Interviewer: The target is the bacterial UPF0102 protein Plav_3586: MKPARFAPRAARKGNPATGLAAYRLGLRAETLAVLLLRLKGYRVVARRLKTPAGEIDLVVRRGRALAVVEVKARGEGDAAAEALLPRQQRRLERAAAHLLGRYPHFADLDLRFDVVLIVPRRWPRHLADAWRP

The starting binder is a nanobody, numbered sequentially along its chain: AVQLQASGGGFVQPGGSLRLSCAASGFTFSYYVMGWFRQAPGKEREFVSPIAGSGKRTYYEDSVKGRFTISRDNSKNTVYLQMNSLRAEDTATYYCAAGLVMLTQERFYAYWGQGTQVTVSS

Computed backbone of the complex, before any changes:
Amino acid sequence: MKPARFAPRAARKGNPATGLAAYRLGLRAETLAVLLLRLKGYRVVARRLKTPAGEIDLVVRRGRALAVVEVKARGEGDAAAEALLPRQQRRLERAAAHLLGRYPHFADLDLRFDVVLIVPRRWPRHLADAWRP
Amino acid sequence: AVQLQASGGGFVQPGGSLRLSCAASGFTFSYYVMGWFRQAPGKEREFVSPIAGSGKRTYYEDSVKGRFTISRDNSKNTVYLQMNSLRAEDTATYYCAAGLVMLTQERFYAYWGQGTQVTVSS
């Protein structure tokens, strides 16, 4: 997969329906992430799923892929620079274990940990398979 | 044009220290995560450590934890890697890279330096 081209731009012109419209409507980053993932063919299995290890932002599925998704929304200053420290990765890994214990029929799927980055005035980015335990 | 210029490599004996520098230009340095990667001959490039744009968050791969320290000076547009207690297995070309996330895979870093050679041998 080619990395998405990213270059800071002074103003995002012509990002009309997803970025600016979401900002004007006050949409949460999670809702924007759901829209992006649905456009990519994912089915949302759960949103804000509570587990003993904490809350999972999204669980989505496409075919055999079952993804635990962390949604990161950042301001322009420190953009998504502080996404997912190792401590938070380990927490999500524990949360996924609880998910699989609760719903055993998911155990045959290919578990994946994804990140969706939402930064104002930039195209949302889906970072599939962002880390592995 | 974005440029990352890594320097500070050299020859050092085991147990020694080196400090790598990477000077950046062509982008707003403080917006970017900076990372160090390294590649030994015949091996895949491996991640070493990242630092957030603010300089406040870092972490390290296990093989270097406690020996290496990443830092940055946003006034000089420069990221550093202080390498102490060097071992033969640290011999590699060290690359700095710039991206928007503190993740470990090369594909998440858009801009790359040319690398600087570190050789640790008795």
């Amino acid at each position: 997969m080619k990395p998405a081209r990213f270059a800071p731009r002074a103003a995002r012109k012509g990002n009309p329906a997803t970025g600016l419209a979401a900002y004007r409507l006050g949409l949460r980053a999670e809702t924007l992430a759901v829209l992006l993932l649905r456009l990519k063919g994912y089915r949302v299995v759960a949103r804000r799923l509570k587990t003993p290890a904490g809350e999972i932002d999204l669980v989505v599925r496409r075919g055999r892929a079952l993804a635990v998704v962390e949604v990161k929304a950042r301001g322009e200053g420190d953009a998504a620079a502080e996404a997912l420290l190792p401590r938070q990765q380990r927490r999500l890994e524990r949360a996924a274990a609880h998910l699989l214990g609760r719903y055993p029929h998911f155990a045959d799927l290919d578990l994946r940990f994804d990140v969706v980055l939402i930064v104002p005035r930039r195209w949302p980015r889906h970072l599939a398979d962002a880390w592995r335990p | 044009a974005v440029q990352l210029q890594a320097s500070g490599g050299g020859f050092v004996q085991p147990g020694g220290s080196l400090r790598l520098s990477c000077a950046a230009s062509g982008f707003t340095f403080s917006y970017y995560v900076m990372g160090w990667f390294r590649q030994a001959p015949g091996k895949e490039r491996e991640f070493v450590s990242p630092i957030a744009g603010s300089g406040k968050r870092t972490y390290y791969e296990d093989s270097v934890k406690g020996r290496f320290t990443i830092s940055r000076d946003n006034s000089k547009n420069t990221v550093y890697l202080q390498m102490n207690s060097l071992r033969a297995e640290d011999t590699a070309t060290y690359y700095c890279a710039a991206g928007l996330v503190m993740l470990t895979q090369e594909r998440f870093y858009a801009y790359w330096g040319q690398g600087t050679q570190v050789t640790v041998s008795s």

Where does it sit?

Designer: All structures and binding outcomes here are computed predictions, not measurements. In CDR3, Val101 rests against target Leu117 and Leu127, Met102 against target Leu85, and Phe108 against target Leu127 and Ala130. Binder Gln105 and Arg107 hydrogen-bond to the target backbone across Ala128 to Ala130. In CDR2, Arg57 and Tyr59 meet target Leu85 and Pro86, respectively. Each step mutates the template, meaning the best design so far.

Interviewer: So if I introduce V33Y and L100I, does binding go down?

Designer: Yes, predicted binding drops. In the template, Val33 of CDR1 grazes target Ala81, and Leu100 of CDR3 grazes target Arg122 and Arg125. The variant has no reliable placement. Tyrosine may be too bulky, but neither mutation can be blamed alone.

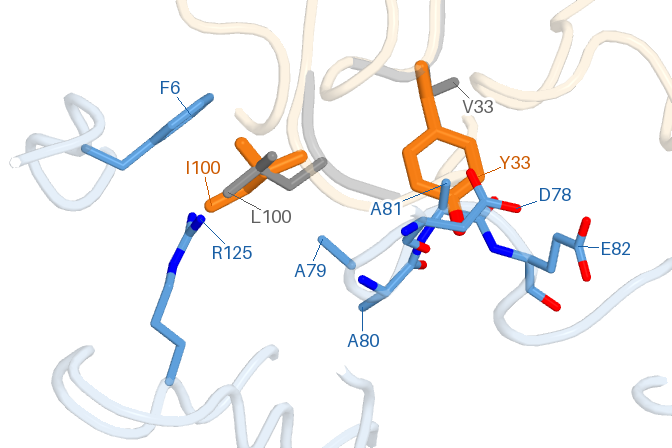
V33Y and L100I laid onto the template's pose near target Ala81 and Arg125, with old side chains gray, new ones orange and target residues blue. Throughout, dashed lines are the polar contacts of just the one model drawn; only those that persist from model to model count as bonds in the text.

Interviewer: Does the R107Y variant still hold onto the target as well as before?

Designer: No, it is predicted to hold on less well, and its pose is uncertain. Binder Arg107 hydrogen-bonds to the backbone of target Asp129 and Ala128, an arrangement that a rigid tyrosine with one hydroxyl probably cannot reproduce.

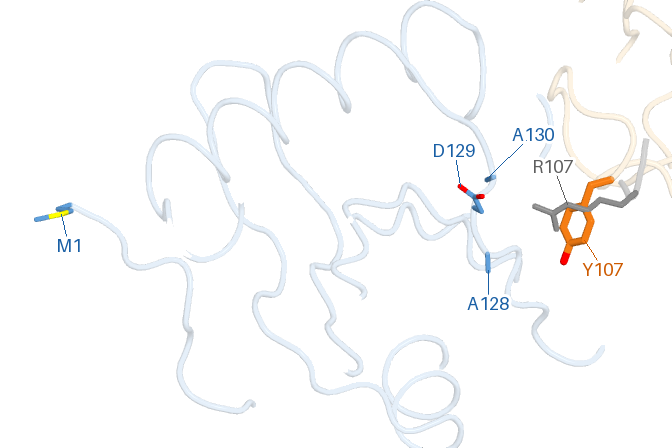
R107Y beside target Ala128, Asp129 and Ala130.

Interviewer: Does the G99A variant lose affinity?

Designer: Yes, predicted affinity is lost. Gly99 in CDR3 has no consistent target contact and the variant cannot be placed confidently, so contacts don't explain it. The loop may need glycine's backbone freedom.

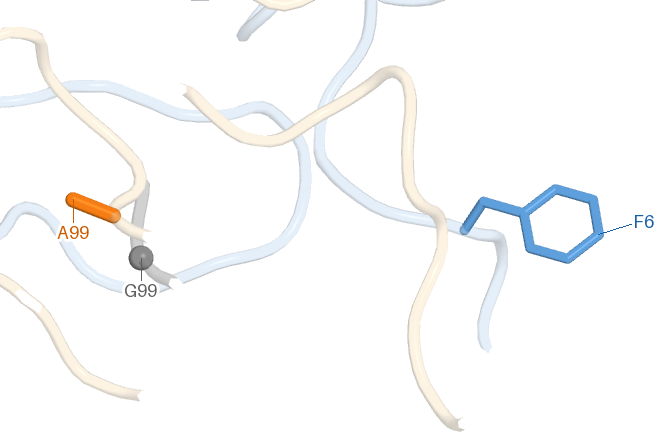
G99A with target Phe6.

Interviewer: Can you tell me whether V101D improves or worsens binding?

Designer: It worsens predicted binding, leaving no dependable pose. Binder Val101 lies against Leu117 and Leu127 on the target's strands, where burying a charged aspartate is likely costly.

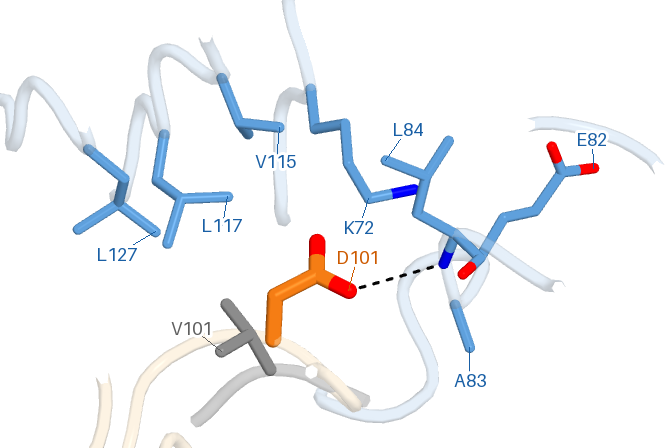
V101D among target Val115, Leu117 and Leu127.

Interviewer: I'm curious whether Y111L leaves the target bound more firmly than the template does.

Designer: No, about as firmly, by prediction. Neither tyrosine nor leucine at this CDR3 position keeps up a target contact. The starting design remains the template.

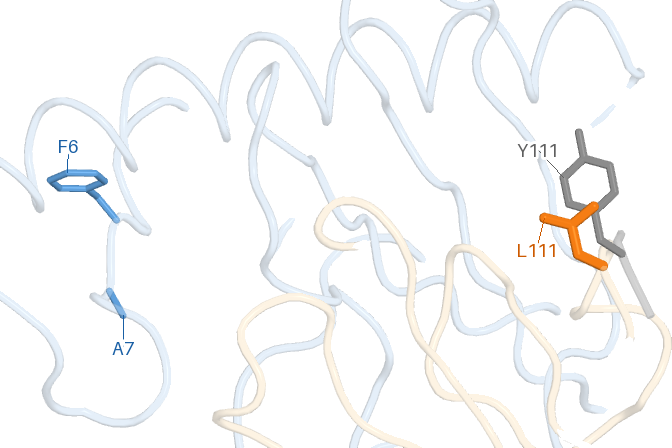
Y111L with target Phe6 and Ala7.

Interviewer: Is V33T with L100Q expected to increase affinity?

Designer: No, a decrease is expected. Both mutations put polar groups where hydrophobic side chains brush the target, at its Ala81 and at its Arg122 and Arg125. Losing nonpolar surface may hurt, but the pose is unclear and the two effects cannot be separated.

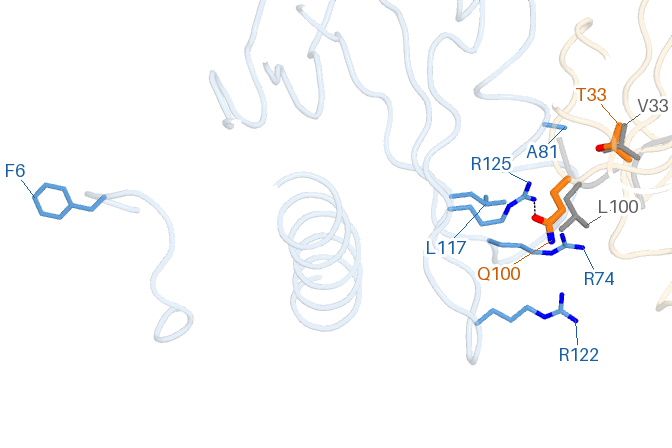
V33T and L100Q near target Ala81, Arg122 and Arg125.

Interviewer: If I introduce A110D, does binding go down?

Designer: No, predicted binding goes up greatly. Ala110 in CDR3 has no lasting contact, whereas aspartate forms a salt bridge with target Arg125, a charge pairing that plausibly anchors the loop. Elsewhere, binder Arg57 gains a salt bridge with target Glu82, and binder Tyr59 reaches target Leu85. This becomes the template.

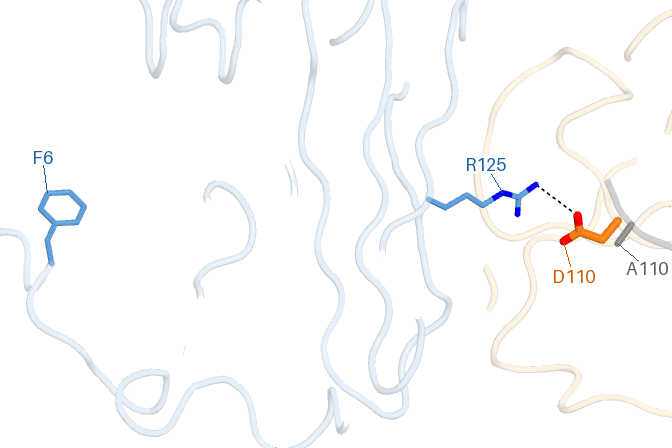
A110D with target Arg125 and Phe6.

Interviewer: Does the L103D variant hold on as well as that template?

Designer: No, it is predicted to hold on far less well, with no trustworthy pose. Leu103 in CDR3 only skims target Leu84, Gln89, Leu127 and Ala130, but this largely nonpolar patch probably cannot compensate a carboxylate for giving up its water.

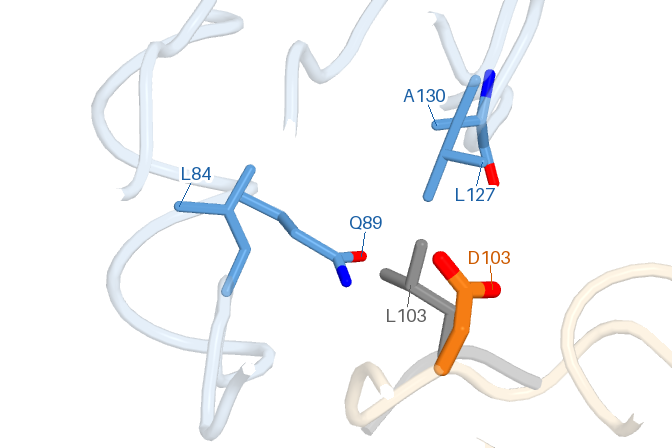
L103D laid onto the template's pose among target Leu84, Gln89, Leu127 and Ala130.

Interviewer: Does the F108V variant lose affinity?

Designer: Yes, computed affinity falls. The binder's ring spans target Leu127 and Ala130, while the smaller valine reaches only Leu127. The salt bridge to target Glu82 and the hydrogen bond from binder Gln105 to target Asp129 also go. New packing elsewhere, including binder Tyr31 against target Arg74, apparently cannot compensate.

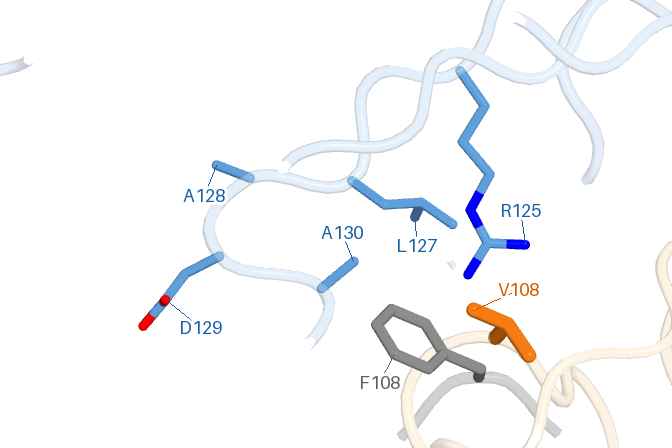
F108V beside target Leu127, Asp129 and Ala130.

Interviewer: Does M102I improve or worsen binding?

Designer: Neither; the prediction looks neutral. Methionine's contact with target Leu85 gives way to isoleucine's with target Ala83. Binder Leu103 gains target Ala130, while binder Val101 loses target Leu127. These hydrophobic trades seem to cancel, and the template keeps methionine.

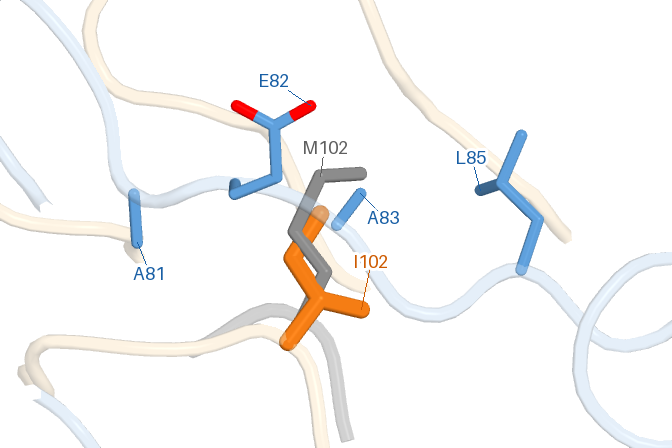
M102I near target Ala83 and Leu85.

Interviewer: I'd like your insight on whether L100N leaves the target bound more firmly.

Designer: No, less firmly, as modelled. Binder Leu100 lightly touches target Leu117 and Arg125. Asparagine hydrogen-bonds to that arginine, but binder Tyr59 loses target Leu85. The new bond may not repay the loss of nonpolar surface.

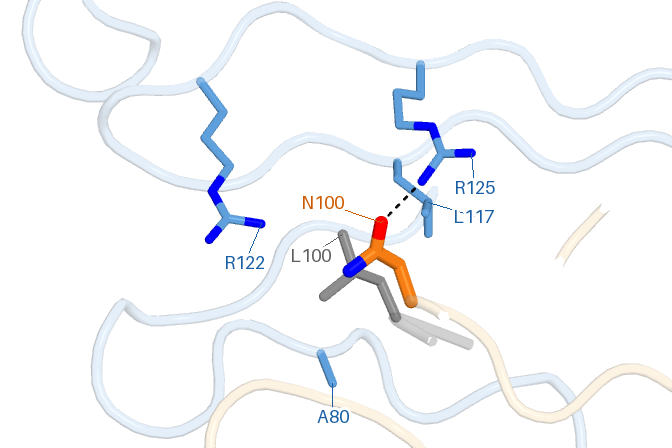
L100N near target Leu117, Arg122 and Arg125.

Interviewer: Are A52S and K56E together expected to increase affinity?

Designer: Yes, an increase is expected, and both enter the template. Neither original CDR2 residue holds a steady contact. Binder Ser52 now hydrogen-bonds to target Asp78, while binder Glu56 brings a like charge near that same aspartate. The bond may outweigh the repulsion, but this step isolates neither mutation.

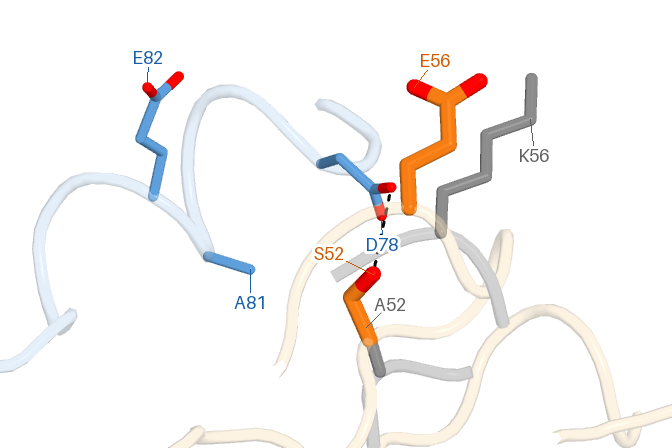
A52S and K56E near target Asp78, Ala81 and Glu82.

Interviewer: So if I introduce Y59V, does binding go down?

Designer: Yes, it drops in the prediction. Binder Tyr59 covers target Leu85 and Pro86, whereas valine keeps only the proline. Spanning both seems to take a larger side chain.

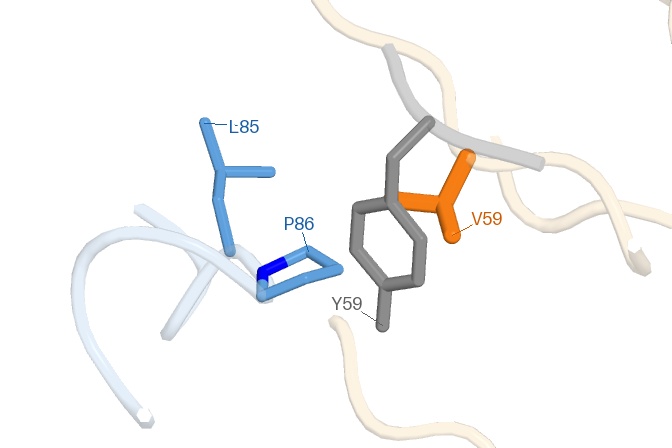
Y59V beside target Leu85 and Pro86.

Interviewer: Does the R57L variant still hold on as well?

Designer: Yes, and it is predicted to do even better, so it becomes the template. Binder Arg57 pairs with target Glu82 and leans on target Leu85; leucine instead meets target Ala79, and the pose shifts. Target Glu82 gains packing from binder Val33 and a hydrogen bond from the backbone of binder Gly53. Binder Tyr31 reaches target Glu76, though binder Val101 loses target Leu127. The new fit appears worth more than the salt bridge.

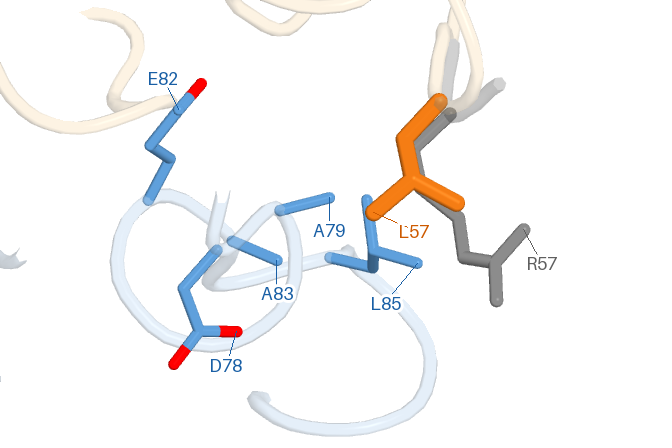
R57L near target Ala79, Glu82 and Leu85.

Interviewer: Does the Y31R variant lose affinity?

Designer: Yes, modelled affinity is lost. Tyr31 in CDR1 lies against target Arg74 and Glu76. Arginine keeps the backbone hydrogen bond to target Arg74 but replaces the packing with a nearby positive charge, which probably repels it. Binder Leu57 also loses target Ala79, and binder Met102 loses its packing against target Glu82 and Leu85.

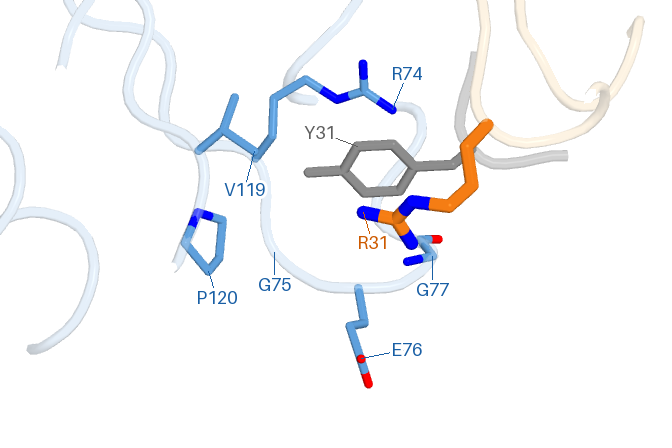
Y31R near target Arg74, Gly75 and Glu76.

Interviewer: Which design ranks highest overall?

Designer: The one carrying A52S, K56E, R57L and A110D: AVQLQASGGGFVQPGGSLRLSCAASGFTFSYYVMGWFRQAPGKEREFVSPISGSGELTYYEDSVKGRFTISRDNSKNTVYLQMNSLRAEDTATYYCAAGLVMLTQERFYDYWGQGTQVTVSS

Its predicted binding is far better than the starting design's, with moderate confidence in the modelled interface.

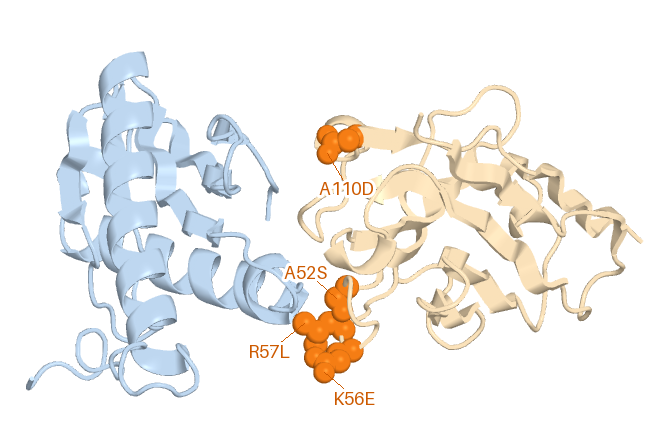
The whole final complex, with the target pale blue, the binder pale orange and side chains that differ from the start as orange spheres.

Interviewer: What does this target want from a binder?

Designer: In CDR3, the predictions favor aspartate at 110 facing target Arg125, an aromatic ring at 108 over target Leu127 and Ala130, and the hydrogen-bonding Gln105 and Arg107 along the target's backbone. They favor glycine at binder position 99 and hydrophobic residues from 100 to 103, with either methionine or isoleucine at 102.

In the other binder loops, they favor Tyr31 against target Arg74 and Glu76, Tyr59 across target Leu85 and Pro86, Leu57 against target Ala79, and Ser52 with Glu56, judged only as a pair. They argue against aspartate at binder positions 101 or 103, shrinking the rings at 59 or 108 to valine, and a positive charge at 31 beside target Arg74.